# Reshaping a minibinder against a bacterial RNA pseudouridine synthase

The surface this binder covered on a bacterial RNA pseudouridine synthase consisted largely of a helix and a spread of loops, with many arginines, some hydrophobic side chains and stretches of exposed backbone.

Target sequence: MKFRPPNQRHRPLSILHHEDSFVVVDKLPDFLSVPGRDADMDDCVVARIRELFPAARGSLAAHRLDMETSGLMVLGLTPDAHCHLSLQFEQRRVHKSYIALVEGIVEADAGHIELAFRVDVHNRPLQILDPIHGKRGITDWEVVERRPTNTRIRFIPHTGRTHQLRVHAAHPEGLGHPIIGDRLYGKPSSQGRMMLHSTTLTFHHPEDETQLKFEIPVPF

Starting 68-residue minibinder: MSERVAALLRSAAFILGAYDDIDYEAISDAELKRKVLALLEPEDVEILSRLPDSEFAAFIREYAREED

Predicted structure:
Amino acid sequence: MKFRPPNQRHRPLSILHHEDSFVVVDKLPDFLSVPGRDADMDDCVVARIRELFPAARGSLAAHRLDMETSGLMVLGLTPDAHCHLSLQFEQRRVHKSYIALVEGIVEADAGHIELAFRVDVHNRPLQILDPIHGKRGITDWEVVERRPTNTRIRFIPHTGRTHQLRVHAAHPEGLGHPIIGDRLYGKPSSQGRMMLHSTTLTFHHPEDETQLKFEIPVPF
Amino acid sequence: MSERVAALLRSAAFILGAYDDIDYEAISDAELKRKVLALLEPEDVEILSRLPDSEFAAFIREYAREED
């Protein structure tokens, strides 16, 4: 059975920055980026932004985070800005980093992961390694801090494949250390959430191409 | 395909990709397009419905599995 988002209506969406054409938010963990299939899965970042910014037009979402992942997202508030931001993601001109806690002690200080995954059609939504039919994901990583039973990792993804950081962390051919609290590839966390947070986001302003960088503290 | 059409298709693929009951390899091009268009605002439907079914579906199949 797939994990369903809990009711989070009592928790406000954090707006970090907004202009007429775009908004930057800090997404809650266990919270949808875009509407889910069922009628009771309509509370999501996109829906919250439409309520907060009634003048917003278009599709808004230029990218998404997994439901379980928290942290930085950017959304367009006009069709032109949405298009501009979407193109930046498509062209890999957006730069992101994440902080995670992974199980165990990672001995190397840094590394590079380049592995191809696809959905396991018989066990959705699991992603499985497939060098032939999978889509290649690329992730650099570095150790931030080693703790007695876990390791704080900075992940720097260069692609945005489904569950990319989660499978790159967990798979033996990747890091080999699952993200703590990952319900699909790891073990439960004592905090009841997946320990993965989008912490930096660098992109270009959709109107004047000025480089913008956002950084937020990690909540774990 | 124009940049605006591509951007709209990526966003639609994000929404549909959250529905994990779609067999993207088995569904017909026409049915996939129909499902995607049903999720969109009328102005987006106007723009996207003009794209041929096969081109629409190929794009959706490519991007439905992409995320963070």
């Amino acid at each position: 059975m797939k994990f369903r988002p809990p009711n989070q209506r009592h928790r406000p969406l954090s707006i970090l920055h907004h202009e007429d054409s775009f908004v930057v938010v800090d997404k809650l963990p266990d919270f949808l980026s875009v509407p889910g299939r069922d009628a009771d899965m309509d509370d999501c970042v996109v829906a919250r932004i439409r309520e907060l910014f009634p003048a917003a037009r278009g599709s808004l979402a230029a990218h998404r985070l997994d439901m379980e992942t928290s942290g930085l997202m950017v959304l367009g508030l006009t069709p032109d800005a949405h298009c501009h931001l979407s193109l930046q993601f498509e062209q890999r001109r957006v730069h992101k980093s994440y902080i995670a806690l992974v199980e165990g002690i990672v001995e190397a200080d840094a590394g590079h992961i380049e592995l191809a995954f696809r959905v396991d059609v018989h066990n959705r939504p699991l992603q499985i390694l497939d060098p032939i039919h999978g889509k290649r994901g690329i992730t650099d990583w570095e150790v931030v801090e080693r703790r007695p039973t876990n390791t704080r990792i900075r992940f720097i993804p260069h692609t945005g494949r489904t569950h990319q950081l989660r499978v790159h962390a967990a798979h033996p051919e990747g890091l080999g250390h699952p993200i703590i609290g990952d319900r699909l590839y790891g073990k439960p966390s004592s905090q009841g959430r997946m320990m993965l947070h989008s912490t930096t986001l660098t992109f270009h302003h959709p109107e004047d191409e000025t480089q913008l960088k956002f950084e937020i503290p990690v909540p774990f | 395909m124009s940049e605006r059409v591509a951007a709209l298709l990526r966003s639609a693929a994000f929404i549909l990709g959250a529905y994990d009951d779609i067999d993207y390899e088995a569904i017909s091009d026409a049915e996939l397009k129909r499902k995607v268009l049903a999720l969109l605002e009328p102005e987006d439907v106007e723009i996207l419905s003009r794209l041929p079914d096969s081109e629409f579906a190929a794009f959706i199949r490519e991007y439905a599995r992409e995320e963070d």

The binder's first helix lay against target residues H82 to E90, A61 to R64, and V34. The following loop reached the target's R37 and R124, while the acidic tail ran past its R64 and T162.

The structures here were modeled, so every effect on binding is a prediction rather than a measurement. Each candidate was made from, and compared with, the best design so far, called the reference.

## D20Y and I22Q

Changing D to Y at position 20 and I to Q at position 22 left predicted affinity about the same. D20's salt bridge to target K2 disappeared, as did I22's backbone hydrogen bond to target R124, suggesting neither was essential.

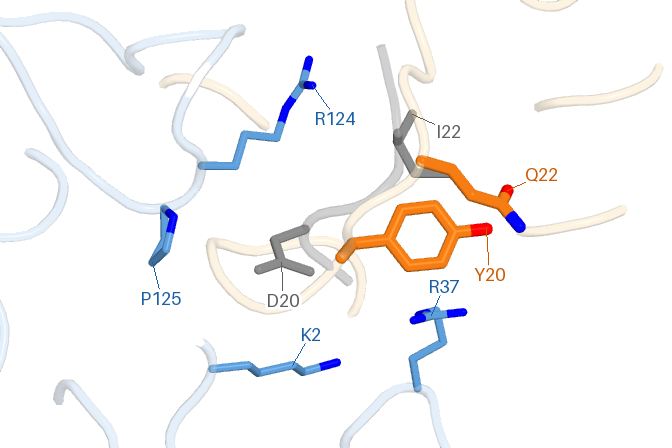
D20Y and I22Q near target K2, R37 and R124, with old side chains gray, new ones orange and target residues blue. Each close-up shows one of several predicted models, with close polar atoms joined by dashes; some don't hold up in repeat predictions, and the text doesn't count them.

## I15M and E67H

With I to M at position 15 and E to H at position 67, predicted affinity decreased. I15 had rested on target V34, and E67 had formed a salt bridge with target R64. The candidate could not be placed reliably, and either mutation might have been responsible.

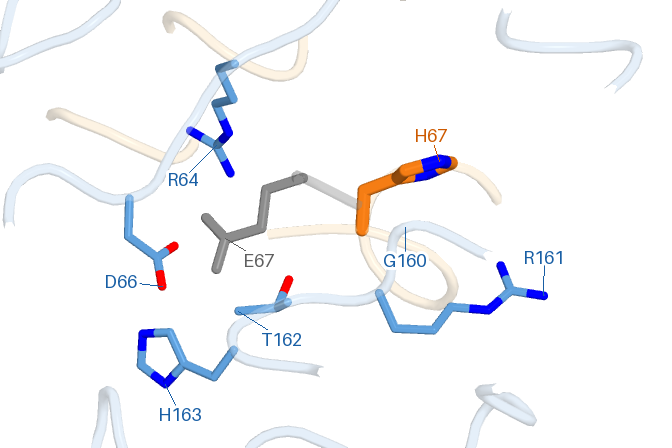
E67H overlaid on the reference pose, near target R64, D66 and T162.

## Y63S and A64L

Predicted affinity held steady after Y to S at position 63 and A to L at position 64. Serine lost tyrosine's hydrogen bond and packing with target E90, while leucine only grazed target T162. The aromatic ring appeared dispensable.

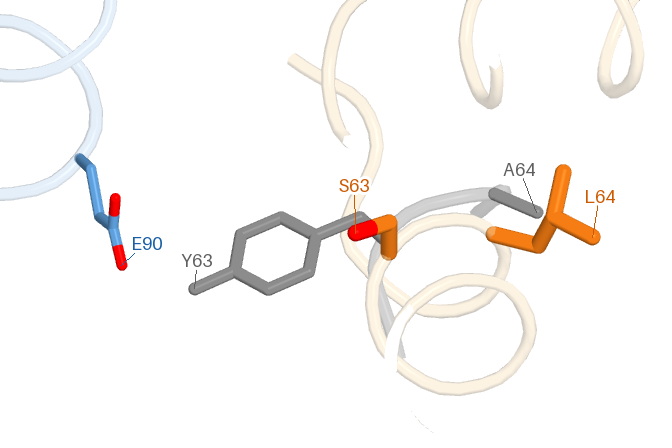
Y63S and A64L with target E90.

## E66Q and E67N

Mutating E to Q at position 66 and E to N at position 67 decreased predicted affinity sharply. The glutamates had paired with target R161 and R64, respectively. Neutral amides cannot form those salt bridges, a plausible explanation, although no dependable pose emerged.

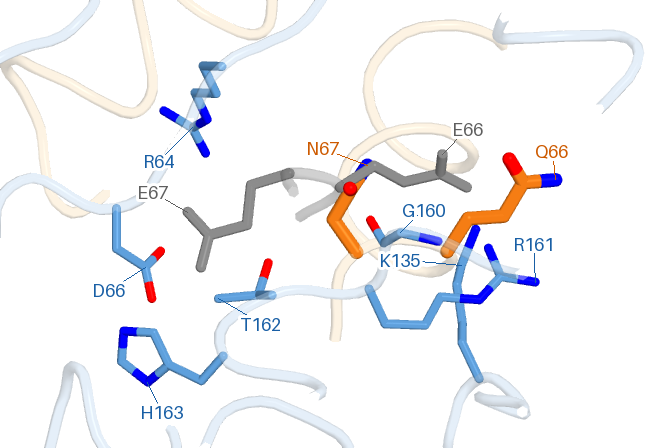
E66Q and E67N overlaid on the reference pose, near target R64 and R161.

## L8A and E43K

The combination of L to A at position 8 and E to K at position 43 made little difference to predicted affinity. Both sites were peripheral: alanine, like leucine, skimmed target S59 and H82, and lysine gave up only a faint contact with target G58.

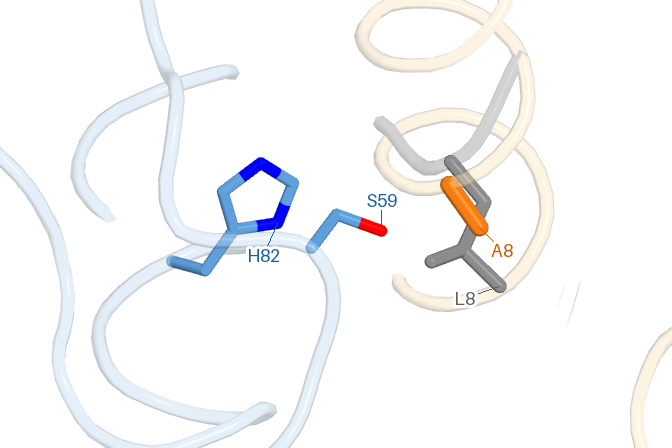
L8A beside target S59 and H82.

## Y19F

Swapping Y to F at position 19 left predicted affinity essentially unchanged. Both rings lay against target G36 and R37, so the tyrosine hydroxyl probably contributed little.

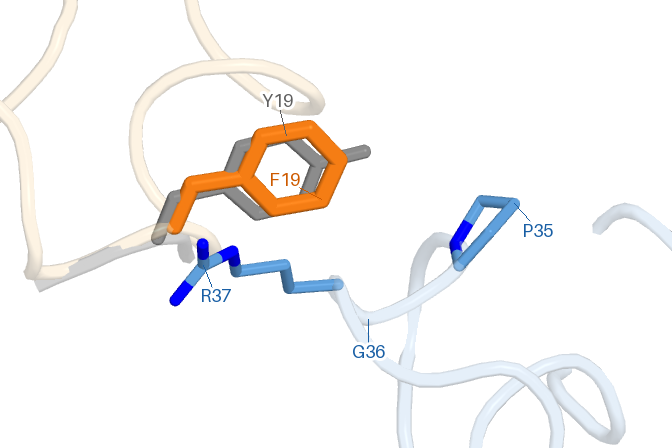
Y19F beside target P35, G36 and R37.

## E67L and D68Q

A large decrease in predicted affinity followed E to L at position 67 and D to Q at position 68. E67 had paired with target R64, and D68 had bonded to its backbone. The candidate's placement was uncertain, but neutralizing the tail may have weakened attraction to this basic patch.

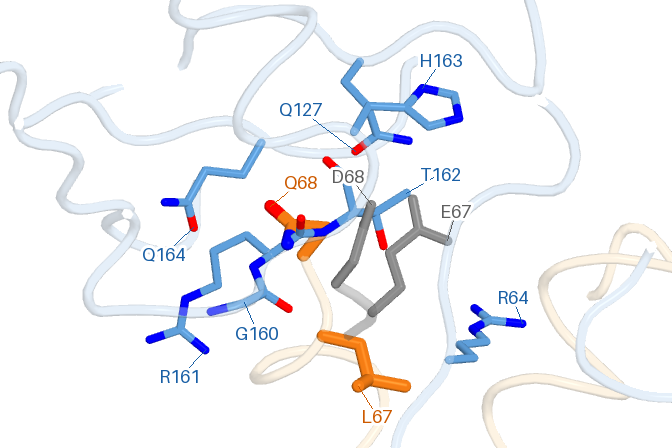
E67L and D68Q overlaid on the reference pose, near target R64, G160 and R161.

## A18Q and R65D

With A to Q at position 18 and R to D at position 65, predicted affinity increased, and this candidate became the reference. A18 had merely brushed target R64, whereas glutamine lay against target V34 and hydrogen-bonded to the backbone of V34 and P35. D65 added backbone bonding to target T162, and its charge may have suited the basic surroundings. Either mutation could have helped.

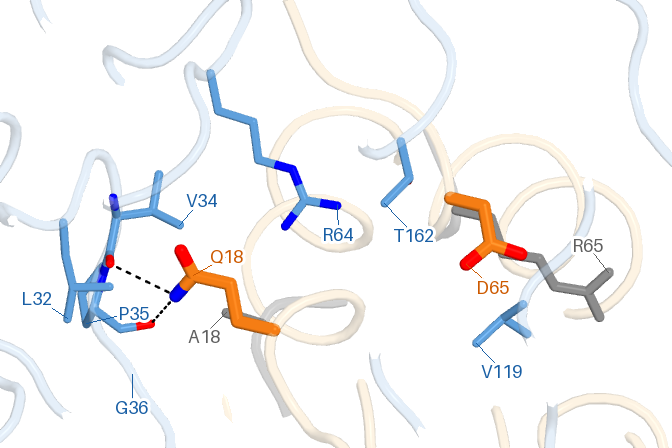
A18Q and R65D with target V34, P35, R64 and T162.

## A7N and Q18S

Predicted affinity decreased steeply with A to N at position 7 and Q to S at position 18. No trustworthy pose was found. Asparagine may have crowded target C83, where alanine had fitted, or serine may have fallen short of glutamine's bonds to target V34 and P35.

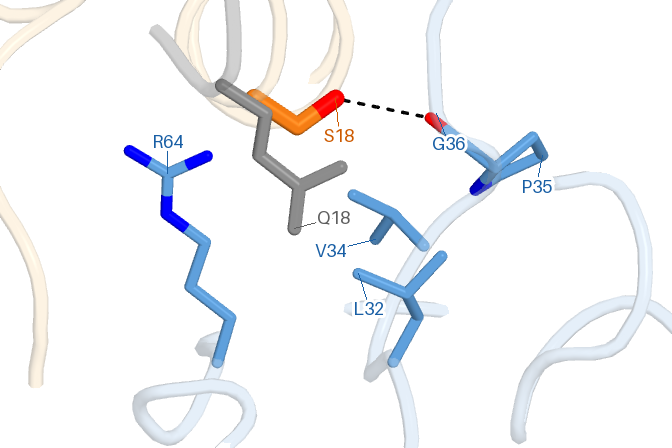
Q18S near target V34, P35 and G36.

## D20Q and E62N

Introducing D to Q at position 20 and E to N at position 62 kept predicted affinity level. Salt bridges to target K2 and K135 gave way to Q20 resting on target P125 and a backbone hydrogen bond from N62 to K135. Those charge pairs seemed replaceable.

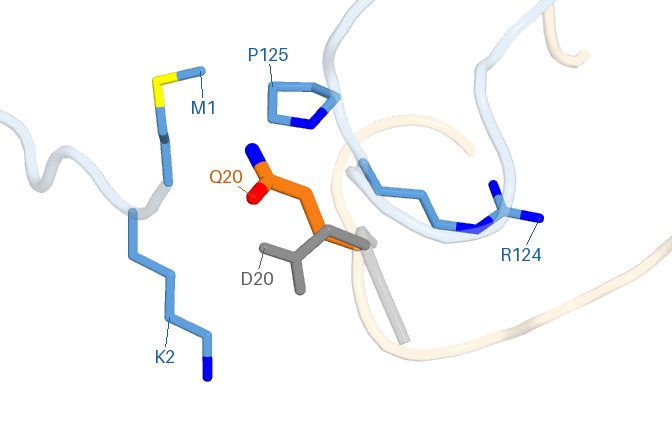
D20Q near target K2, R124 and P125.

## A6R

The single mutation A to R at position 6 increased predicted affinity. Alanine had made no lasting contact, but the long, positive arginine reached target E90 and formed a salt bridge. That glutamate had lost its bridge to binder R10 when Q18 and D65 arrived, so R6 plausibly supplied a missing partner. It was carried forward.

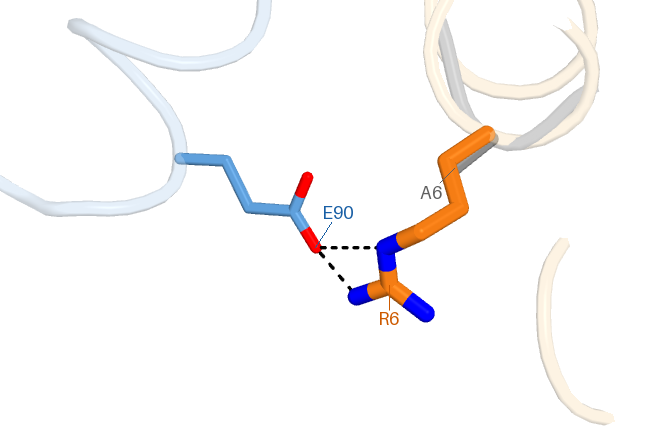
A6R with target E90.

## E3D and D44A

Predicted affinity increased with E to D at position 3 and D to A at position 44, and both joined the reference. D3 kept glutamate's packing against target L87. D44 had by then no stable contact, and alanine only lightly met target S59. These small local differences did not clearly explain the gain.

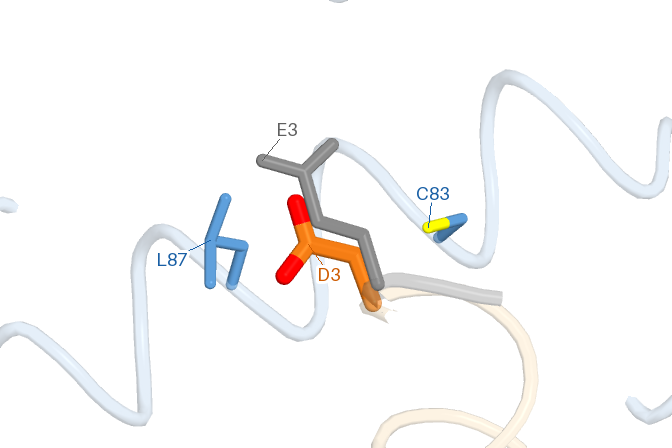
E3D beside target C83 and L87.

## D20E

Going from D to E at position 20 decreased predicted affinity. The longer side chain lay against target K2 instead of R124, and the binder's tail lost contacts with target G160 and R161. The cause was unclear, since tyrosine and glutamine had been tolerated here in earlier paired mutations.

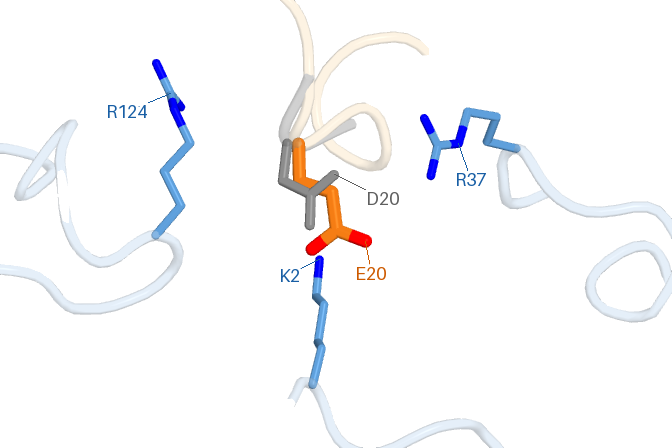
D20E among target K2, R37 and R124.

## A44M and D68E

Pairing A to M at position 44 with D to E at position 68 brought a decrease in predicted affinity. Methionine, like alanine, hardly engaged target S59. E68 gained a salt bridge to target R92 and packing against target F89, but neighboring binder residues lost contacts with target V119, K135 and R161. That rearrangement may have cost more than it returned.

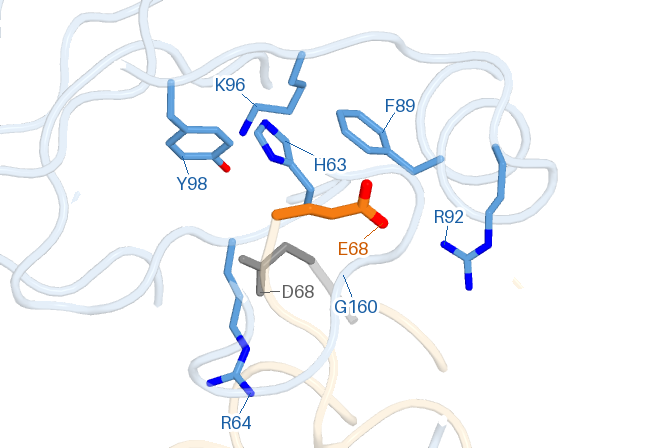
D68E near target F89, R92 and K96, with the reference overlaid on the candidate's pose.

## A7E and Y19T

After A to E at position 7 and Y to T at position 19, predicted affinity decreased greatly. E7 hydrogen-bonded to target H82, while binder S11 lost its bonds to target H82 and A61. Threonine kept little of tyrosine's contact with target R37. A disturbed helix, a missing ring or both could account for the loss.

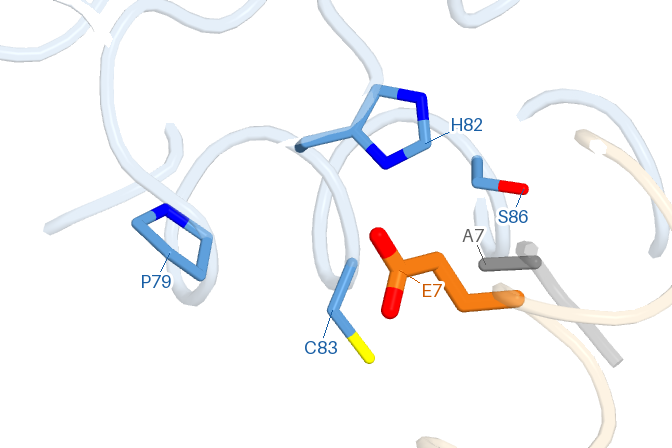
A7E beside target H82, C83 and S86.

## F14K

On its own, F to K at position 14 caused a large decrease in predicted affinity. The ring had nestled against target V34 and A61 through R64. This candidate could not be positioned with confidence, but lysine probably sacrificed that packing while bringing positive charge near target R64.

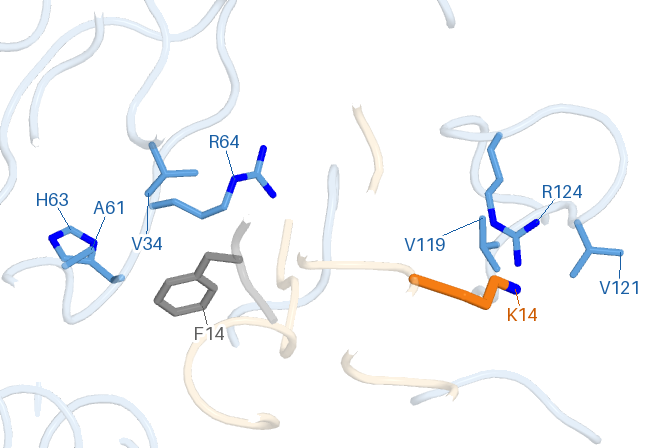
F14K overlaid on the reference pose, among target V34, A61, H63 and R64.

## E62D and D68E

Predicted affinity barely moved with E to D at position 62 and D to E at position 68. D62 added a salt bridge to target K135. E68 kept the backbone bond to target G160 and paired with target R64, but approached the target's negative D66, perhaps offsetting the gains. Glutamate at position 68 thus appeared tolerable in some contexts.

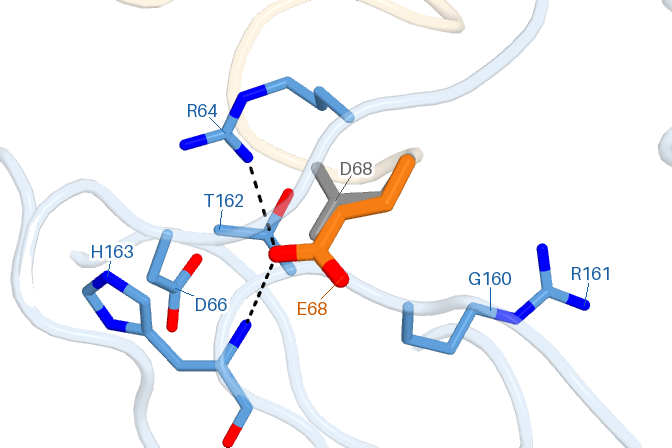
D68E near target R64, D66 and G160.

## E66A and D68S

Changing E to A at position 66 and D to S at position 68 gave similar predicted affinity. E66's salt bridge to target K135 was lost, but A66 bonded to target T162 and S68 retained the bond to target G160. Both were backbone-to-backbone interactions, which need no acidic side chain.

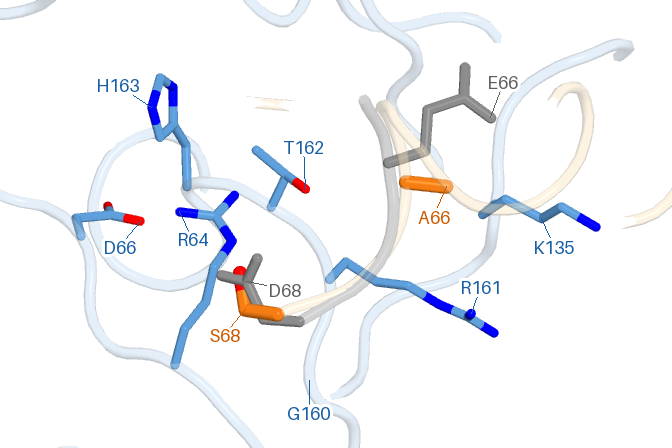
E66A and D68S near target K135, G160 and T162.

## The design with E3D, A6R, A18Q, D44A and R65D

The best design overall combined these mutations, and its predicted affinity was far above that of the start.

Final sequence: MSDRVRALLRSAAFILGQYDDIDYEAISDAELKRKVLALLEPEAVEILSRLPDSEFAAFIREYADEED

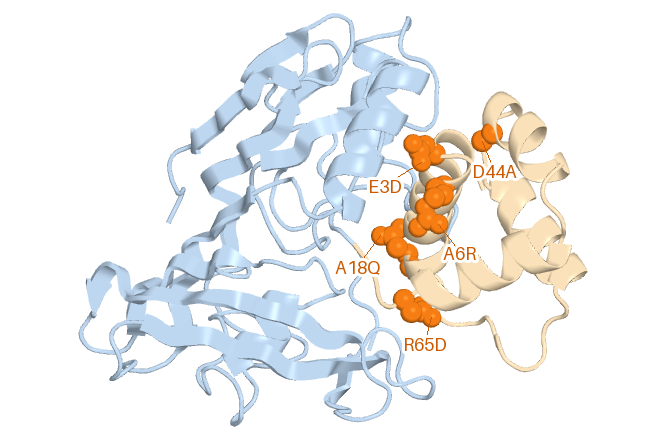
The whole final complex, with the target pale blue, the binder pale orange and side chains that differ from the start as orange spheres.

## What this target wants from a binder

The predictions favored an interface built on the binder's first helix. The clearest evidence supported phenylalanine at position 14, against target V34 and A61 to R64, and arginine at position 6, opposite target E90. Paired mutations suggested a small residue at 7, glutamine at 18 and an aromatic ring at 19. Binder R10 and S11 supplied hydrogen bonds but were never varied, while D3 and A44 were favored together for unclear reasons.

In the tail, the predictions favored acidic character, particularly glutamate at position 67: every candidate that replaced it fared worse, though each carried another mutation. Binder positions 62, 63, 66 and 68 tolerated neutral replacements in some combinations.

The models argued against lysine at 14 and glutamate at 20 and, less directly, against enlarging position 7 or neutralizing position 67 along with a neighbor.